# Designing a minibinder against a Syntrophus late embryogenesis abundant protein

The target was a late embryogenesis abundant protein from Syntrophus, possibly a single domain of it.

Target sequence: MKNARLLLVLWLIFWGLFACSHQQMIRKPEFIKISEVELLDINKENVTLRVRTLFHNPNPFGCSVENTTFNTYIDGQPLGASRIQGTLNIKGNENFELLLDSRLLLASLPKVLFSIFQKPNVEVEVIGQTILVTALSNMTFSFHPKSRVAVKNRMKNMIRTKILSRLTESRSISFPFSVSGQ

The site combined a hydrophobic helical surface, including Leu109, Pro110, Leu113, Phe114, Phe117, Ile159, Ile163 and Leu164, with the basic residues Lys111, Lys156, Arg160, Arg166 and Arg171. The binder, 72 residues long, met it with two helices.

Starting binder: SEEEKKEIEKELKSILKQISDNFDGIDILKEIAKKTDDPEVKKEVKKTIKETYKVLKKLDKEWNYYAKKMKQ

In silico complex, binder last:
Amino acid sequence: MKNARLLLVLWLIFWGLFACSHQQMIRKPEFIKISEVELLDINKENVTLRVRTLFHNPNPFGCSVENTTFNTYIDGQPLGASRIQGTLNIKGNENFELLLDSRLLLASLPKVLFSIFQKPNVEVEVIGQTILVTALSNMTFSFHPKSRVAVKNRMKNMIRTKILSRLTESRSISFPFSVSGQ
Amino acid sequence: SEEEKKEIEKELKSILKQISDNFDGIDILKEIAKKTDDPEVKKEVKKTIKETYKVLKKLDKEWNYYAKKMKQ
């Protein structure tokens, strides 16, 4: 006959091991959507885009986001590797937004501007990671949001103003029109 | 029907906006090519302008299709 105290101890050890596997109770943020793509700056040497990415903190406690690194793609075109300096504080059970600023690779510039300016929407993909810092522990959070995002007229108008030196206005089109091969 | 004509007018306005944006896009691409010394960027601009003209040809066909339907 086995000792009842031994069975109780083994049961407590088993329960303790089960509880230990649940001690990693930090849950990674949940991707909600890519809210917007914005043009922050356009000049001769730099084009800077901001991708607003909405997440939810499913944990009942607050945390901070540190050392975010990422790569962004617009219709498959790489914007280049980027990072966020500083710390973002996040409340428990609340939504938060990462502002993912990228300086464009010059080789990608024509196709990215084509996608942003000439299409009603673009496919935005972000591959990144950050460190979630909590009172309990730190966690590396990897994220890979991918979504189609509508291109707003104000971004197109900014490009017209900065590159074409025109006021924010649509070109008049006469009918019938012909397509030039140039 | 009145509902069908309203839908066609919506499509024509959308096509017109896309045509206008694509012509402005060509002008933007030409300005980038003038300002850069990078031959890879210049090559990509030429390729992208070609793609833009393909889009404009497609939009021209769509315009003519809906313009014809509007007259019926």

All structures and binding outcomes described here were computed, not measured.

## 1. Isoleucine 28 to methionine

The binder's Ile28, in helix 1, packed against the target's Phe117, Ile159, Ile163 and Leu164. The methionine variant's predicted affinity was far lower than that of the starting design. No reliable pose emerged, so the cause was uncertain, but a long, flexible side chain may have fitted this hydrophobic patch less well than branched isoleucine.

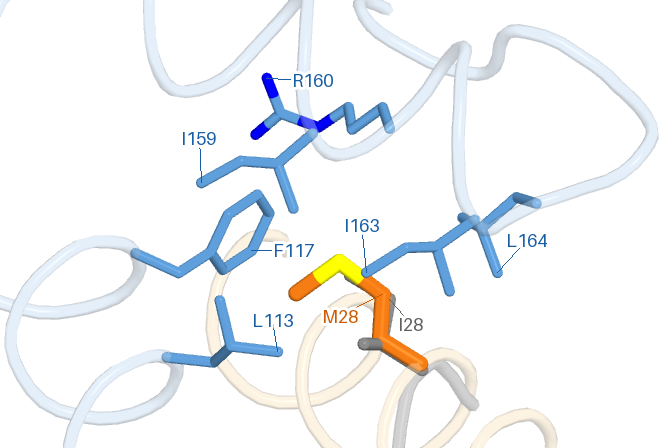
Isoleucine 28 to methionine near the target's Phe117, Ile159, Ile163 and Leu164, with the old side chain gray, the new one orange and target residues blue. Dashes in these pictures mark polar contacts in a single prediction; the discussion ignores those that don't recur across predictions.

## 2. Asparagine 22 to aspartate

Asn22, in the binder's first helix, only grazed the target's Gln118. Taking on aspartate was predicted to cause a large loss of binding. The complex could not be modelled with confidence. Possibly a negative charge was costly to bury here, although so light a contact hardly explained the size of the loss.

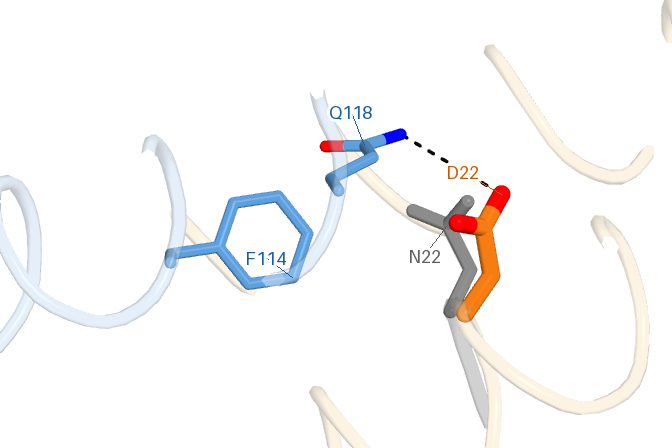
Asparagine 22 to aspartate beside the target's Phe114 and Gln118.

## 3. Isoleucine 32 to valine

Further along helix 1, Ile32 rested on the target's Leu109 and Leu113. For the binder carrying valine, predicted association was about on par with the starting design. The shorter side chain kept Leu109 but no longer packed on Leu113. Isoleucine stayed.

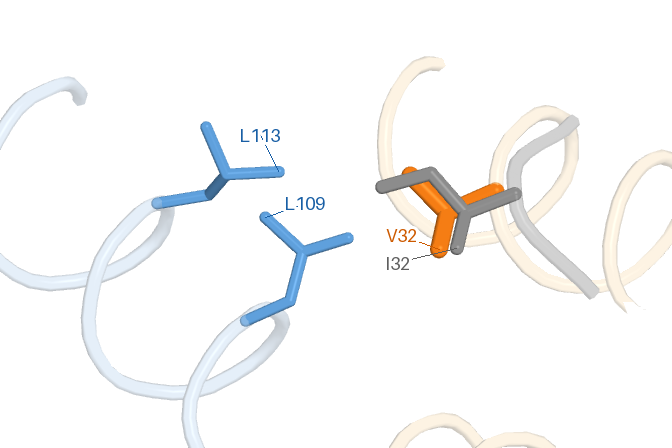
Isoleucine 32 to valine with the target's Leu109 and Leu113.

## 4. Threonine 52 to isoleucine

The binder's Thr52, in helix 2, lay against the target's Phe114. In simulations, the isoleucine variant bound about as favorably as the starting design. Ile52 kept that contact, while the binder's Leu56 moved from the target's Val179 to Phe177 and its Tyr53 left the target's Gln182. The extra hydrophobic bulk apparently added little and was not kept.

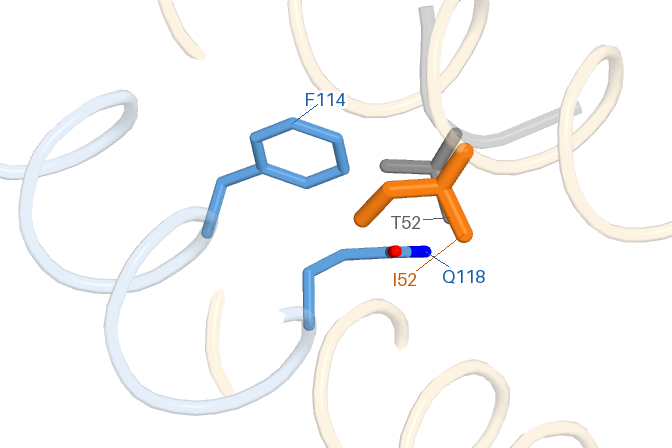
Threonine 52 to isoleucine near the target's Phe114 and Gln118.

## 5. Threonine 52 to valine

Valine, similar in shape but lacking the hydroxyl, next replaced the same threonine against the target's Phe114. Computed affinity fell far below that of the starting design, and no dependable pose was found. Since isoleucine also lacked the hydroxyl and had been tolerated, the drop had no clear chemical explanation.

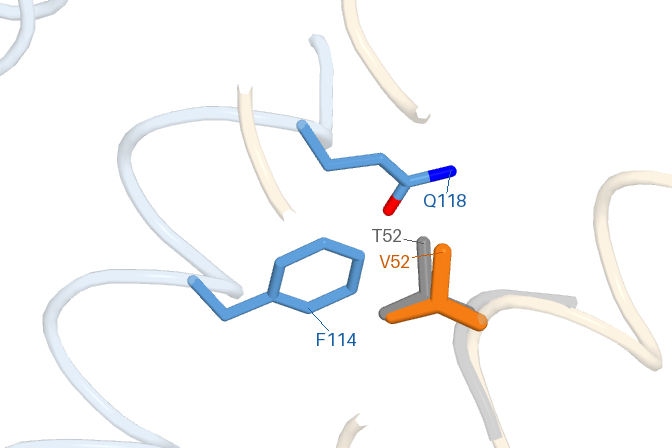
Threonine 52 to valine near the target's Phe114 and Gln118.

## 6. Threonine 52 to alanine

This substitution trimmed the binder's side chain facing the target's Phe114 to a methyl group. The predicted result was improved binding, and the variant became the best design so far.

Ala52 still packed on Phe114, while the binder's Tyr53 and Leu56 lost the target's Gln182 and Val179, respectively. Alanine favors helices, which may have helped. However, neither the contacts nor side-chain size explained why isoleucine was neutral and valine so costly.

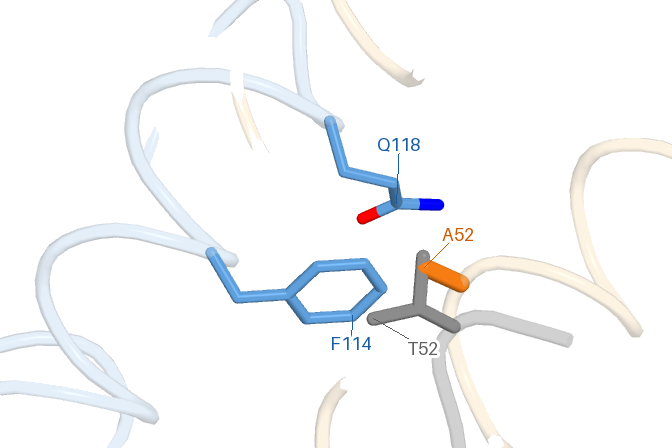
Threonine 52 to alanine near the target's Phe114 and Gln118.

## 7. Glutamate 40 to lysine

Glu40, in helix 2 of the binder, had no lasting contact with the target. With lysine, modelled association was on par with the best design so far. Lys40 found no steady partner either, which probably explained why reversing the charge mattered little. Glutamate was retained.

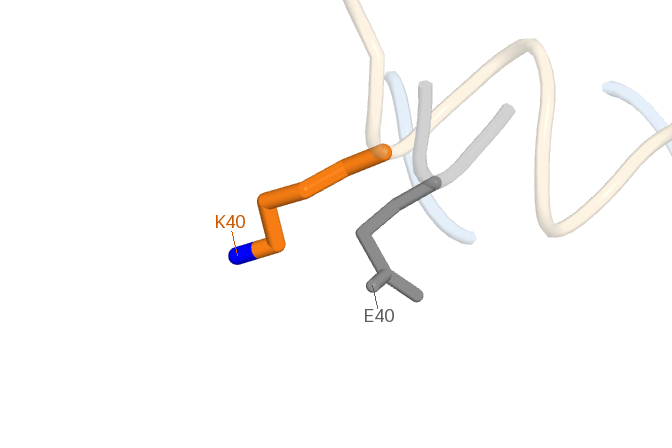
Glutamate 40 to lysine, with no target residue close enough to be drawn.

## 8. Lysine 35 to asparagine

The binder's Lys35, in helix 1, brushed the target's Ile163. In simulations, the asparagine variant bound about as well as the best design so far. Asn35 lay against the target's Lys44, apparently trading one peripheral contact for another, and was not carried forward.

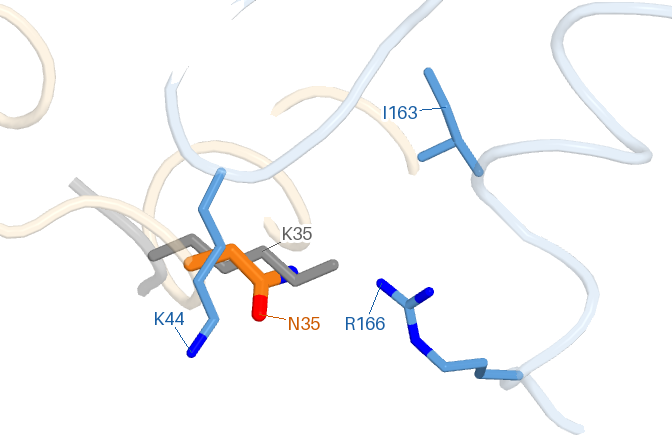
Lysine 35 to asparagine near the target's Lys44, Ile163 and Arg166.

## 9. Glutamate 51 to lysine

Glu51, in the binder's second helix, had formed a salt bridge with the target's Lys111 in the starting model, but now only skimmed the target's Phe114. The lysine variant's predicted affinity was lower than that of the best design so far.

Lys51 made no steady contact. The binder's Leu16 lost the target's Ile173, and its Lys47 no longer sat close to Lys111. Added positive charge may have pushed this part of the helix away from that target lysine.

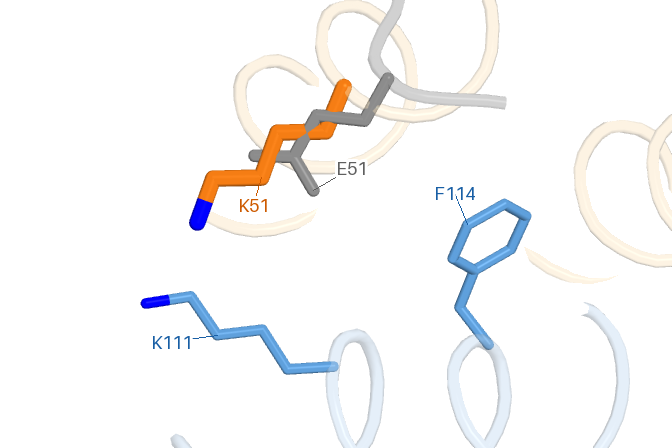
Glutamate 51 to lysine near the target's Lys111 and Phe114.

## 10. Isoleucine 32 to valine, with Ala52 present

The binder's Ile32 still packed on the target's Leu109 and Leu113 when valine was tried again. This time a loss of binding was predicted relative to the best design so far. Val32 no longer packed on Leu109 and scarcely reached Leu113. Together with variant 3, this suggested that valine's reach was marginal and depended on how the rest of the binder sat.

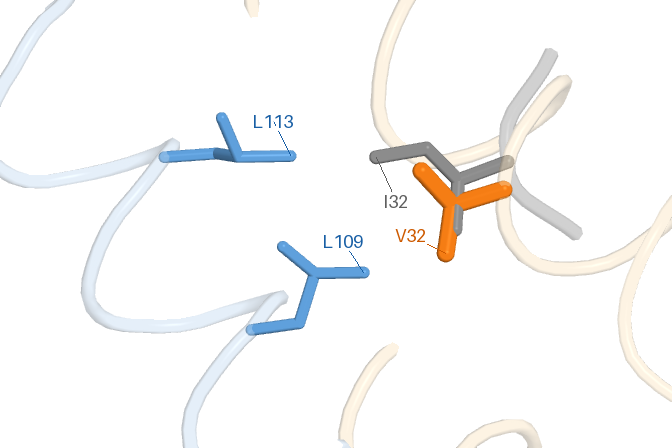
Isoleucine 32 to valine in the Ala52 binder, with the target's Leu109 and Leu113.

## 11. Glycine 25 to leucine

The binder's Gly25, in helix 1, made only glancing contact with the target's Phe117. For the binder carrying leucine, predicted association was strongly favored over the best design so far, and this variant took its place.

Leu25 packed against the target's Leu113, Phe114 and Phe117. It probably filled a hydrophobic space that glycine had left empty, and may also have steadied the helix. The gain came even though the binder's Leu16 lost the target's Ile173 and its Ala52 lost Phe114.

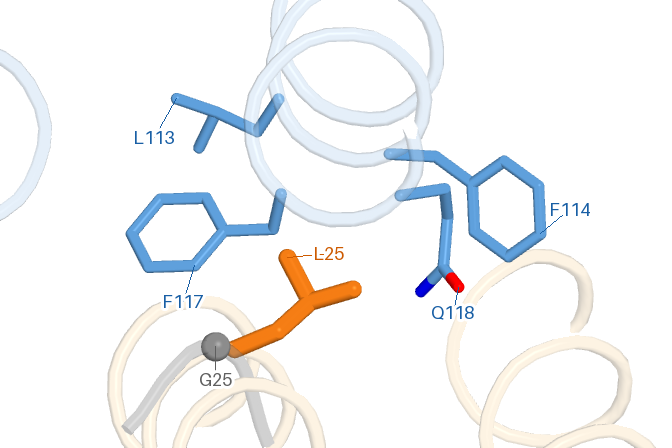
Glycine 25 to leucine among the target's Leu113, Phe114, Phe117 and Gln118.

## 12. Tyrosine 53 to asparagine

Tyr53, in helix 2, had originally packed on the target's Val179 and Gln182 but by now had no steady contact. In simulations, the asparagine variant bound about as favorably as the best design so far. Asn53 also stayed clear of the target, so the aromatic ring seemed dispensable for binding. Tyrosine nevertheless remained.

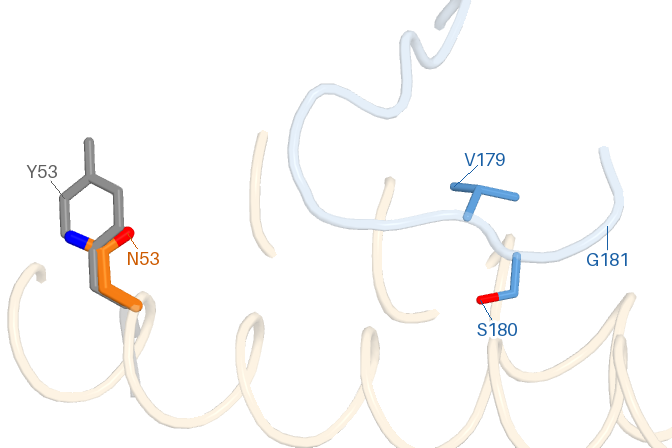
Tyrosine 53 to asparagine near the target's Val179, Ser180 and Gly181.

## 13. Glutamate 11 to lysine

The binder's Glu11, in helix 1, did not engage the target. The lysine variant's computed affinity was about the same as that of the best design so far. Lys11 was likewise away from the interface, where charge presumably mattered little, and was not adopted.

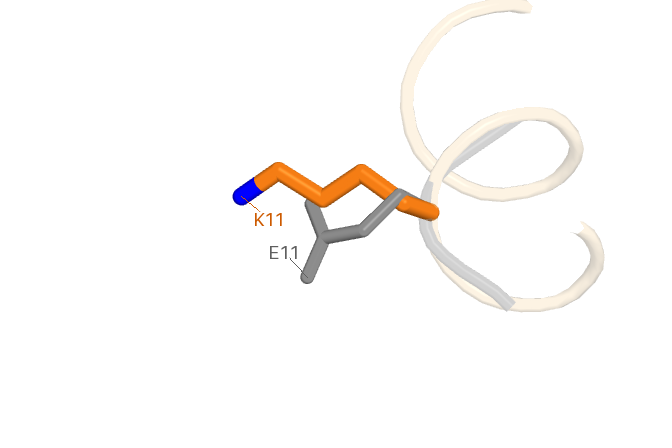
Glutamate 11 to lysine, with the old binder laid onto the new pose and no target residue close enough to be drawn.

## 14. Aspartate 24 to alanine

Asp24, in the binder's first helix, packed on the target's Arg160 and formed salt bridges with Arg160, Arg166 and Arg171. Taking on alanine was predicted to weaken binding relative to the best design so far. Ala24 still touched Arg160, but the salt bridges vanished and the binder's Phe23 lost its packing on Arg171. The arginine cluster probably needed a negative partner here.

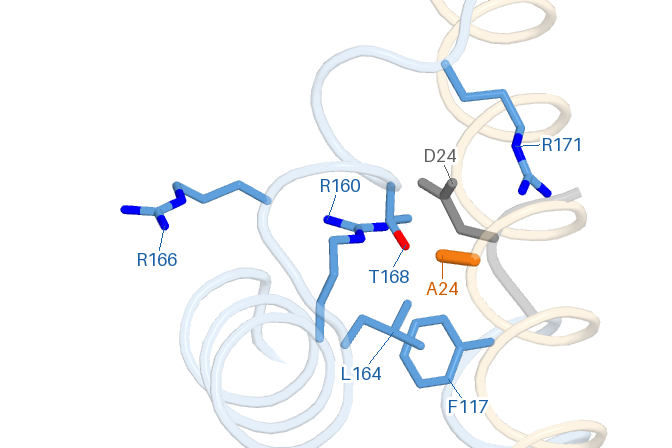
Aspartate 24 to alanine near the target's Arg160, Arg166 and Arg171.

## 15. Glutamate 44 to alanine

The binder's Glu44, in helix 2, rested on the target's Pro110. With alanine, modelled association was on par with the best design so far. Ala44 preserved the contact, suggesting that it did not depend on the carboxylate. Glutamate was kept.

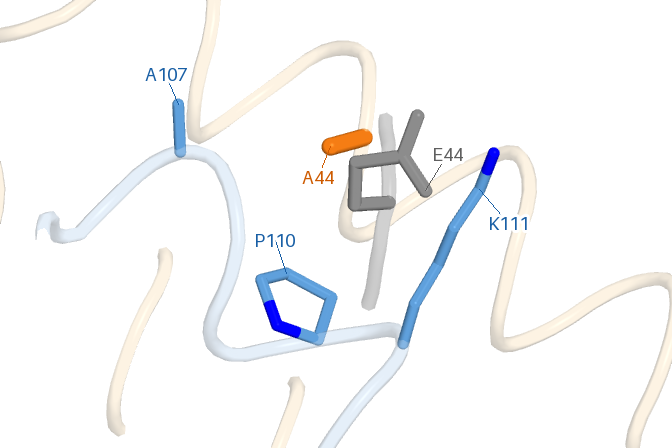
Glutamate 44 to alanine near the target's Ala107, Pro110 and Lys111.

## The final design

The best design overall was variant 11, carrying threonine 52 to alanine and glycine 25 to leucine. Its interface was modelled with confidence, and its predicted binding was far better than that of the starting design.

Final binder: SEEEKKEIEKELKSILKQISDNFDLIDILKEIAKKTDDPEVKKEVKKTIKEAYKVLKKLDKEWNYYAKKMKQ

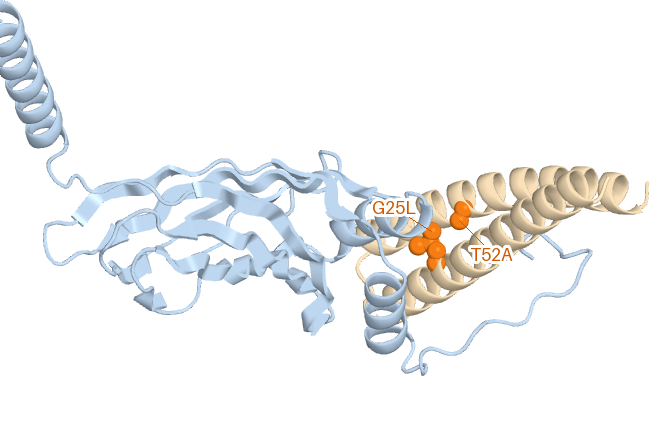
The whole final complex, with the target pale blue, the binder pale orange and the side chains that differ from the start as orange spheres.

## What the target wanted from a binder

The predictions favored branched hydrophobic side chains along helix 1: leucine at 25 against the target's Leu113, Phe114 and Phe117, isoleucine at 28 against Phe117, Ile159, Ile163 and Leu164, and isoleucine at 32 reaching Leu109.

They also favored acidic residues facing the basic patch, notably the binder's Asp24. Its Asp21 and Asp27 formed salt bridges there too, but were never varied. On helix 2, alanine did best at 52, for uncertain reasons, and glutamate outperformed lysine at 51. Binder positions 11, 35, 40, 44 and 53 tolerated the substitutions tried.

The predictions argued against leaving glycine at 25, removing the charge at 24 or shortening Ile32, and against lysine at 51. Methionine at 28, aspartate at 22 and valine at 52 were the most strongly disfavored, though without reliable poses to show why.